Designing a nanobody against a DUF3224 family protein

The target, a DUF3224 family protein from Gammaproteobacteria: MQLKGRFQITNWQESVITSFEQGAKLSKALVSQSYSGNITGSSEVQYQLNYETTGNACFNGFEFISGKLGDAPCQLTLKHDGTFEKGVAKSQFVIISSATHPELLGVTGLFTSGEAGQASYLMG

The starting nanobody, numbered sequentially along its chain: QLQLVESGGGLVQAGGSLRLSCTASGSVDRMGWFRQGPGKEREFVAVIYGEGSNAYYVDSVKGRFTISRDNAKNTLYLQMNSLKSEDTAVYYCAADITIFGLPTYWGKGTRVTVSS

All structures and outcomes here are a model's predictions, plausible but not verified by measurement.

1. What does N54S do in the binder's CDR2 loop? Predicted affinity stays about the same. Serine, small and polar like asparagine, makes the same hydrogen bond to the backbone of target Thr54. Nearby, binder Glu51 settles against target Gln22 and bonds to the backbone of Gly23, with no evident benefit. The starting design remains the incumbent, the best design so far.

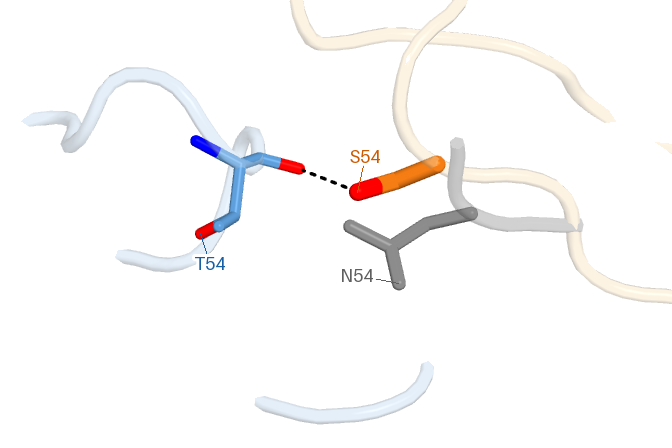
N54S beside target Thr54, with the old side chain gray, the new one orange and the target in blue. Dashes in these pictures mark polar contacts in a single prediction; the text goes by what most predictions agree on, which may be fewer bonds.

2. How does R30N/E51Q, which removes a charge from each of CDR1 and CDR2, fare? Predicted affinity increases. Binder Arg30 lies against target Tyr51, whereas Asn30 has no steady partner. Binder Glu51 only grazes target Gln22, but Gln51 packs against it and hydrogen-bonds to its backbone. That closer fit may help, even though binder Tyr49 and Tyr56 lose their bonds to the target backbone at Gly87 and Lys86, respectively. Neither edit can be credited alone, and both carry forward in the new incumbent.

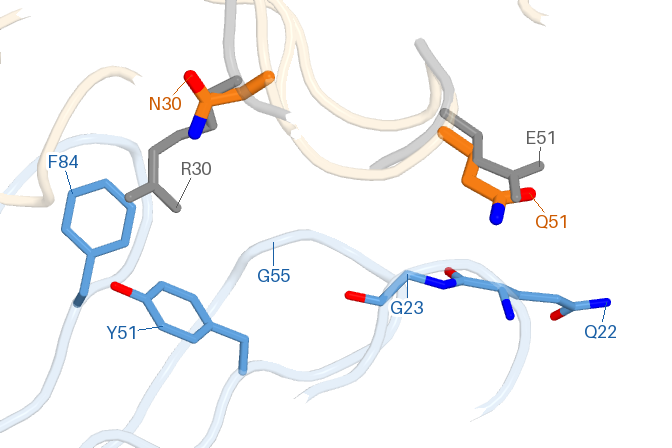
R30N/E51Q with target Gln22, Gly23 and Tyr51.

3. What happens with I99Y/F100A in CDR3? The predicted loss is large. In the incumbent, Ile99 nestles among target Trp12, Leu49, Tyr51, Phe59, Phe84 and Ala89, while Phe100 fills an adjoining patch that includes target Phe7, Ile9 and Phe111. The edited binder cannot be placed with confidence. Tyrosine may crowd the first site, and alanine may leave the second empty.

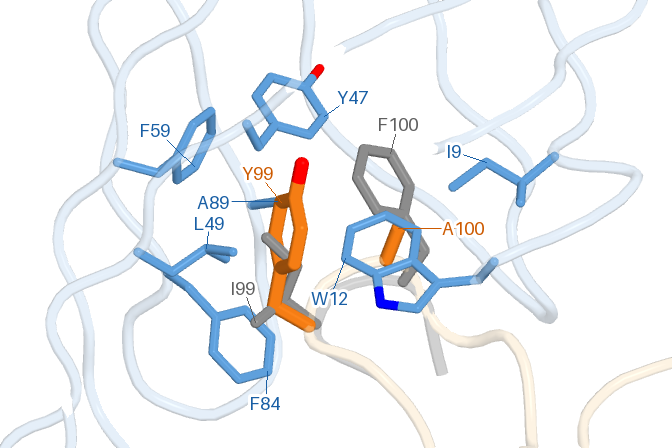
I99Y/F100A among target Ile9, Trp12, Leu49, Phe59 and Phe84.

4. What comes of trimming a CDR2 side chain with Y49A? Predicted affinity decreases. The ring of binder Tyr49 rests on target Phe84, while alanine only brushes target Thr54. A methyl group is probably too short to cover the hydrophobic surface that the ring reaches.

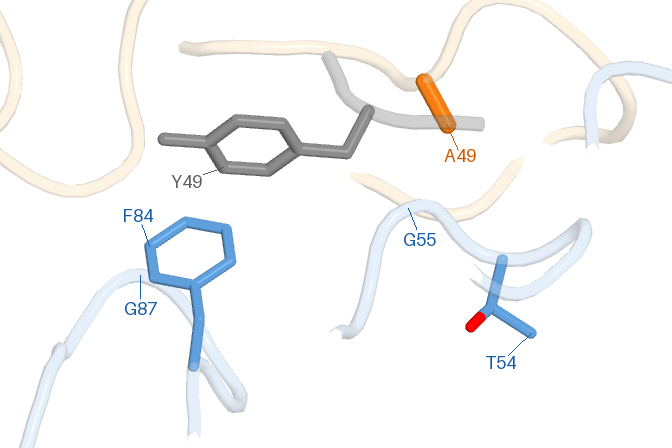
Y49A near target Thr54, Gly55, Phe84 and Gly87.

5. How does Y49N/F100I compare with the incumbent? Predicted affinity decreases sharply, and no reliable binding arrangement emerges. The binder gives up both the ring that meets target Phe84 and the ring that sits among target Phe7, Trp12 and Phe111. Polar asparagine and the smaller, branched isoleucine may be poor substitutes, though their effects cannot be separated.

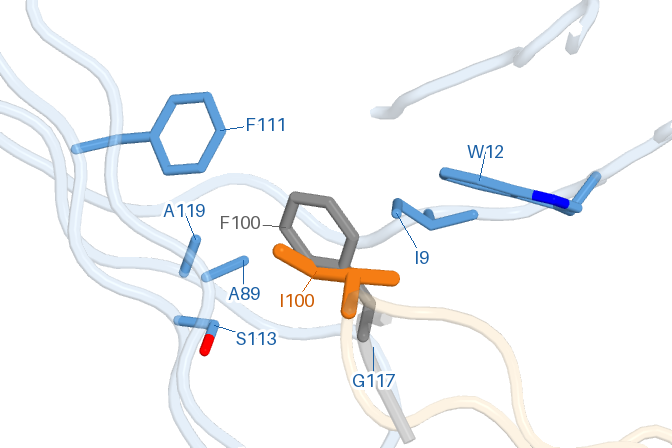
The F100I edit with target Ile9, Trp12, Ala89 and Phe111.

6. What about Y49D/I99W? It brings a large predicted loss. The binder's position becomes uncertain, so only the old contacts offer clues. Aspartate would put a charge where binder Tyr49 meets the nonpolar target Phe84, and tryptophan may be too bulky for the hydrophobic site that holds binder Ile99.

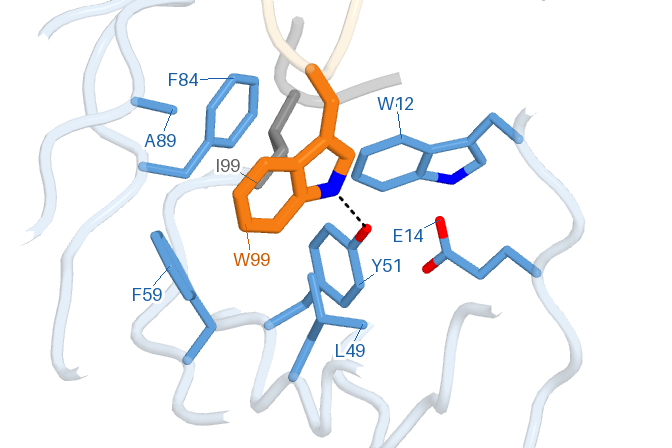
The I99W edit amid target Trp12, Leu49, Tyr51, Phe59 and Phe84.

7. Where does I99V/L102Q, both in CDR3, leave the design? Predicted affinity falls far below the incumbent's. Binder Val99, a carbon smaller than isoleucine, no longer reaches target Phe59 or Ala89. Binder Leu102 lies across target Ile9, Ala116 and Gly117, and glutamine lets go of Ala116 while adding a hydrogen bond to the Ile9 backbone. The new bond apparently cannot make up for thinner hydrophobic packing across the two sites.

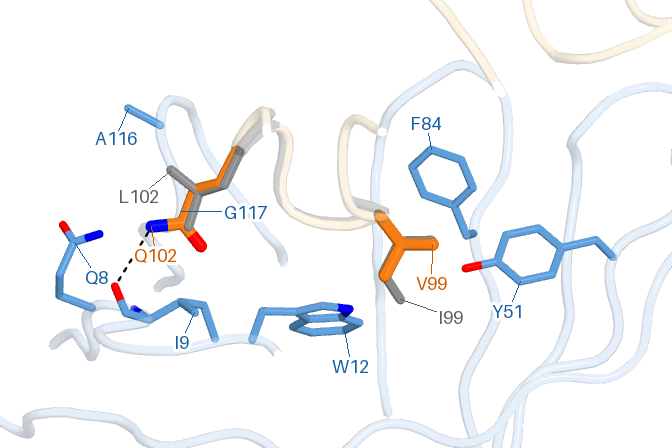
I99V/L102Q with target Ile9, Trp12, Phe84, Ala116 and Gly117.

8. What is the effect of Y49L/Q51A in CDR2? There is little predicted change. Binder Leu49 keeps the tyrosine's contact with target Phe84, suggesting that a nonaromatic hydrophobic side chain can serve here. Binder Ala51 gives up the glutamine's hold on target Gln22, but its backbone bonds to that of target Thr53, which may compensate. The incumbent stays.

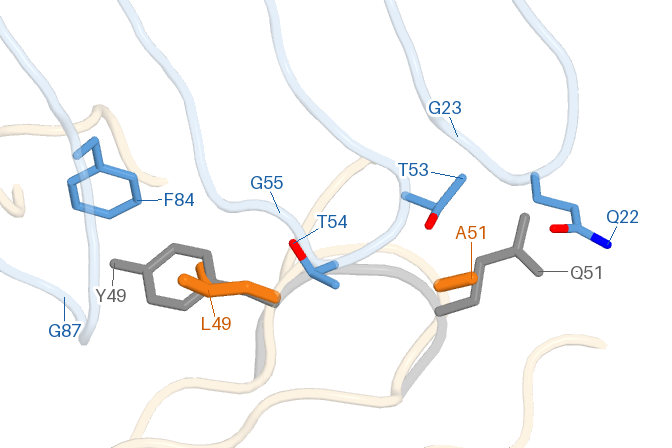
Y49L/Q51A alongside target Gln22, Thr53 and Phe84.

9. Does T98V in CDR3 make a difference? It gives a predicted loss. Threonine and valine have nearly the same shape and both lean on target Trp12, so the contacts do not explain the result. The edit exchanges a hydroxyl for a methyl group, which hints that polarity is useful at this position.

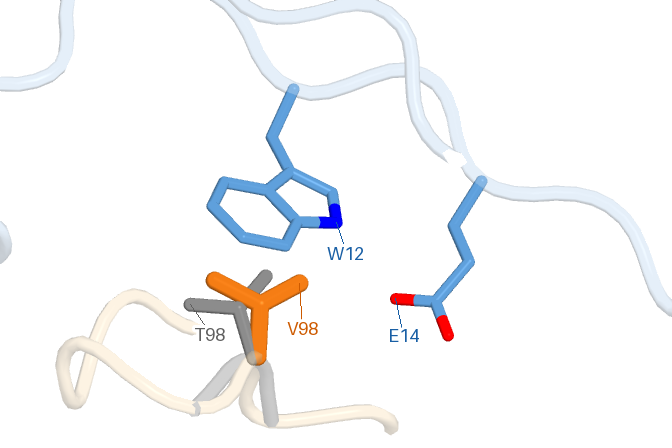
T98V next to target Trp12 and Glu14.

10. How does N54S behave now that R30N/E51Q is in place? Predicted affinity is again essentially unchanged. Binder Ser54 preserves the bond to the backbone of target Thr54 and also packs against that residue. Binder Tyr49 picks up target Gly55, and binder Ser53 bonds to the backbone of target Thr53. Added contacts need not mean a predicted gain, and the edit is not kept.

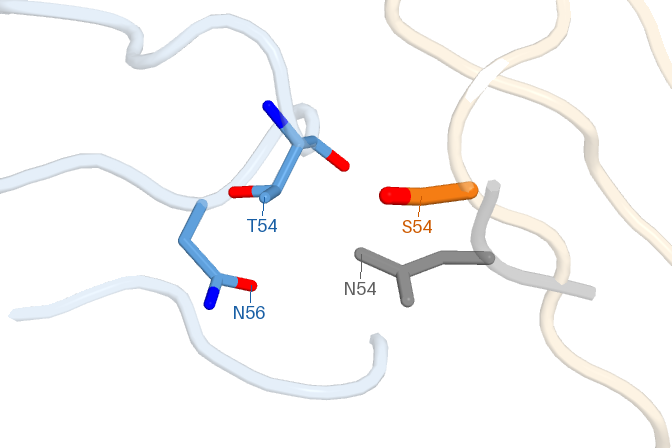
N54S with target Thr54 and Asn56.

11. What does Y49I do? Predicted affinity decreases. Binder Ile49 touches target Gly55 and loses Phe84, which both tyrosine and leucine reach. Isoleucine branches closer to the backbone than leucine does, so shape and reach seem to matter here as well as hydrophobicity.

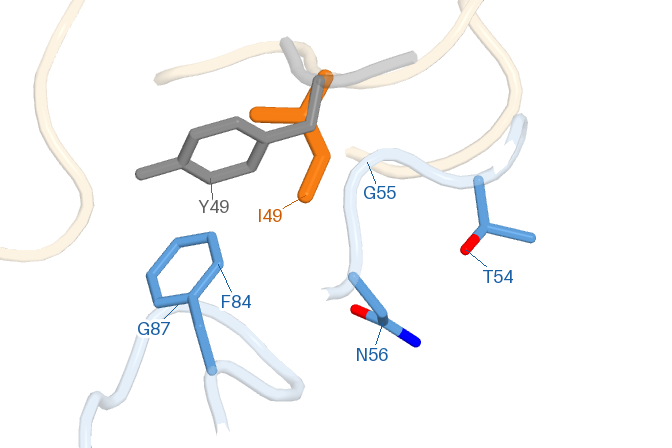
Y49I near target Thr54, Gly55 and Phe84.

12. How does CDR3 respond to T98Y/F100L? The result is a large predicted loss, with no trustworthy placement of the binder. Leucine is hydrophobic but lacks the broad, flat ring that binder Phe100 sets among the target's aromatic residues. Tyrosine also needs much more room than binder Thr98 occupies beside target Trp12. Either edit, or both, could be responsible.

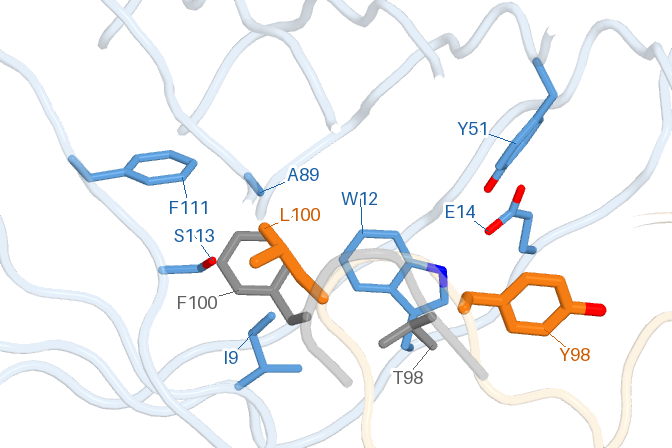
T98Y/F100L among target Ile9, Trp12, Glu14 and Phe111.

13. What follows from Y56A, at the far end of CDR2? A predicted loss follows. Binder Tyr56 lies against Lys86 in a target loop, while alanine makes no lasting contact. An aromatic ring can cover the hydrocarbon stem of a lysine, and losing such packing is the likely cost.

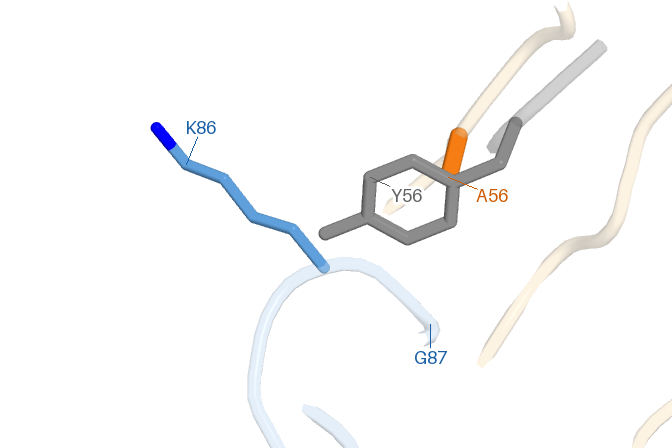
Y56A beside target Lys86 and Gly87.

14. What happens when F100Y adds a hydroxyl to the ring? Predicted affinity decreases. Binder Tyr100 retains most of the phenylalanine's packing and its backbone hydrogen bond with target Gly117. It loses target Ser113 and gains a hydrogen bond to target Tyr47. That bond may not repay the cost of stripping water from the hydroxyl and fitting it into a mostly nonpolar site.

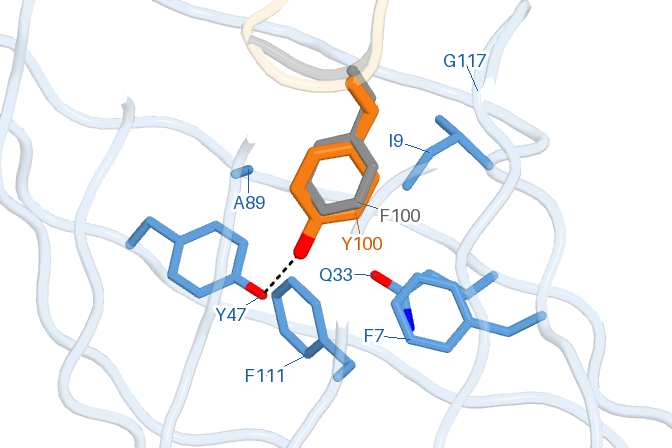
F100Y with target Phe7, Ile9, Tyr47, Phe111 and Gly117.

15. How does L102M fare? Predicted affinity holds about level. Binder Met102 covers target Ile9 and Gly117 as leucine does, though it misses Ala116. A flexible hydrophobic side chain of similar size seems adequate, and the Ala116 contact looks dispensable. The incumbent keeps Leu102.

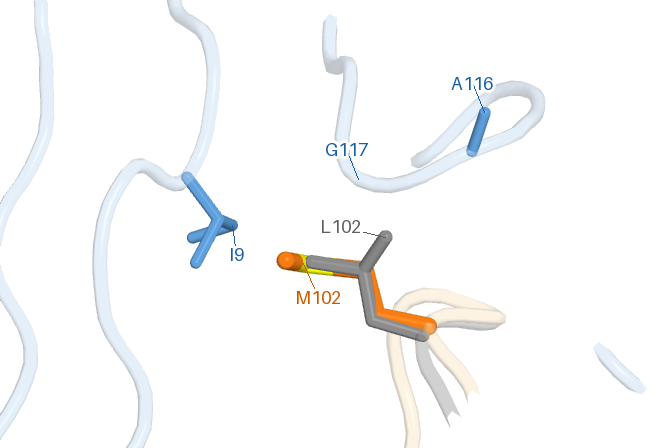
L102M near target Ile9, Ala116 and Gly117.

16. What does Q51I/I99V bring? It brings a predicted loss. Binder Ile51 still touches target Gln22 but lacks the glutamine's hydrogen bond, and binder Val99 again falls short of target Phe59. Both trials containing Val99 lose that contact and fare worse, which suggests that isoleucine's extra carbon matters, although neither tests I99V alone.

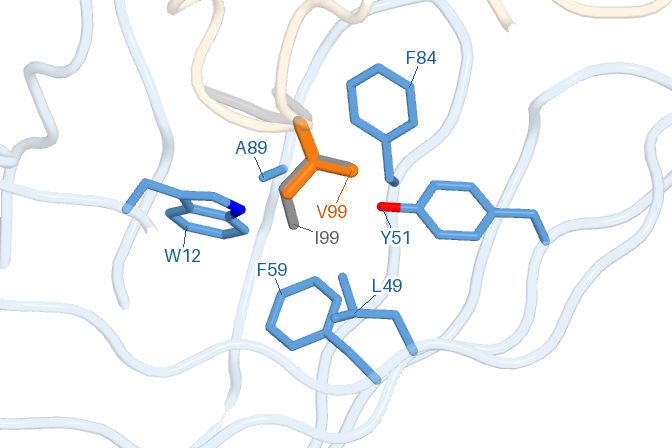
The I99V edit amid target Trp12, Leu49, Phe59 and Phe84.

17. What is the effect of T98N? Predicted affinity increases, and this design becomes the incumbent. Binder Asn98 rests on target Trp12 just as threonine does, so no new contact accounts for the predicted gain. Together with the result for valine, this suggests that a modest polar side chain suits the position better than a purely hydrophobic one.

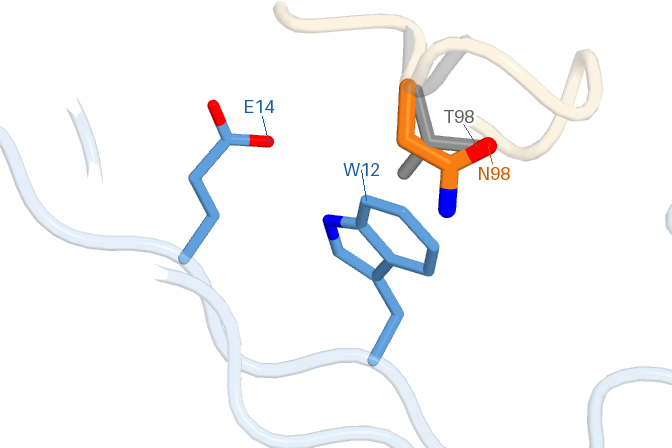
T98N next to target Trp12 and Glu14.

18. How does G50Q/L102Y, in CDR2 and CDR3, compare with the new incumbent? Predicted affinity decreases greatly. Binder Gly50 skims target Thr53, Thr54 and Gly55, whereas glutamine reaches target Gln22. Binder Tyr102 loses the leucine's packing on target Ile9, Ala116 and Gly117 and only grazes Thr10 and Trp12. That lost packing is a plausible cause, but replacing a flexible glycine could also strain CDR2.

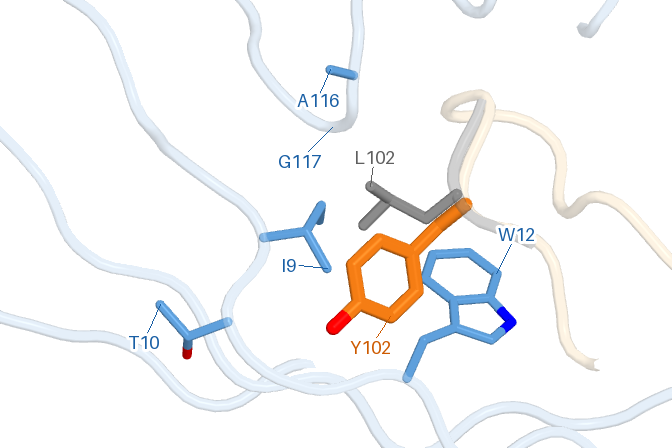
The L102Y edit with target Ile9, Thr10, Trp12, Ala116 and Gly117.

19. What does Q51A/N54T do in CDR2? Predicted affinity is much the same. In this incumbent Gln51 has only a glancing contact with target Gln22, so alanine probably forfeits little. Binder Thr54 replaces the asparagine's hydrogen bond to target Thr54 with packing, and binder Tyr49 also settles against that target residue. The incumbent stands.

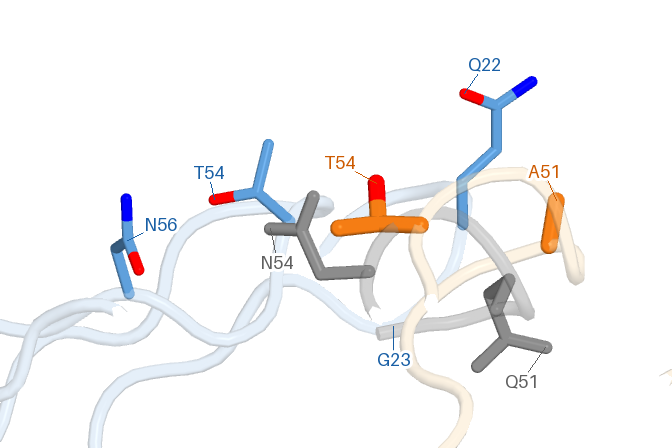
Q51A/N54T alongside target Gln22, Gly23, Thr54 and Asn56.

The best design overall carries R30N/E51Q/T98N: QLQLVESGGGLVQAGGSLRLSCTASGSVDNMGWFRQGPGKEREFVAVIYGQGSNAYYVDSVKGRFTISRDNAKNTLYLQMNSLKSEDTAVYYCAADINIFGLPTYWGKGTRVTVSS

It shows a large predicted gain over the starting nanobody, and its interface is modelled with moderate confidence.

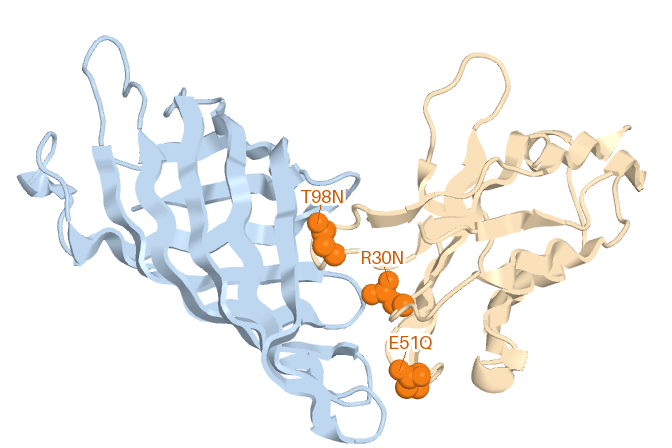
The final complex, with the target pale blue, the binder pale orange and the side chains changed by R30N/E51Q/T98N as orange spheres.

Against this target, the predictions favor a CDR3 that fits closely onto the hydrophobic strand residues around target Trp12. Binder position 99 is best served by isoleucine, which reaches target Phe59. Position 100 favors phenylalanine, with its ring among target Phe7, Ile9 and Phe111 and its backbone bonded to Gly117. Leucine or methionine at binder position 102 covers target Ile9, and at position 98 polar asparagine is preferred to threonine, and threonine to valine.

Around this core, the predictions favor a side chain at binder position 49 that reaches target Phe84, whether tyrosine or apparently leucine, and binder Tyr56 against target Lys86. Neutral Asn30 and Gln51 are preferred as a pair to the binder's original charged residues, while positions 51 and 54 tolerate some small replacements. Binder Asp29 forms a salt bridge with target Lys25 in both the starting and final designs, though no trial tests its worth.

The predictions argue against alanine at binder positions 49 or 56, isoleucine at 49, valine at 98 and even an added hydroxyl at 100. They also disfavor every combination tried that resizes Ile99, removes the ring of Phe100, or puts glutamine or tyrosine at 102. Within this core, they favor keeping snug hydrophobic packing over trading it for a new hydrogen bond.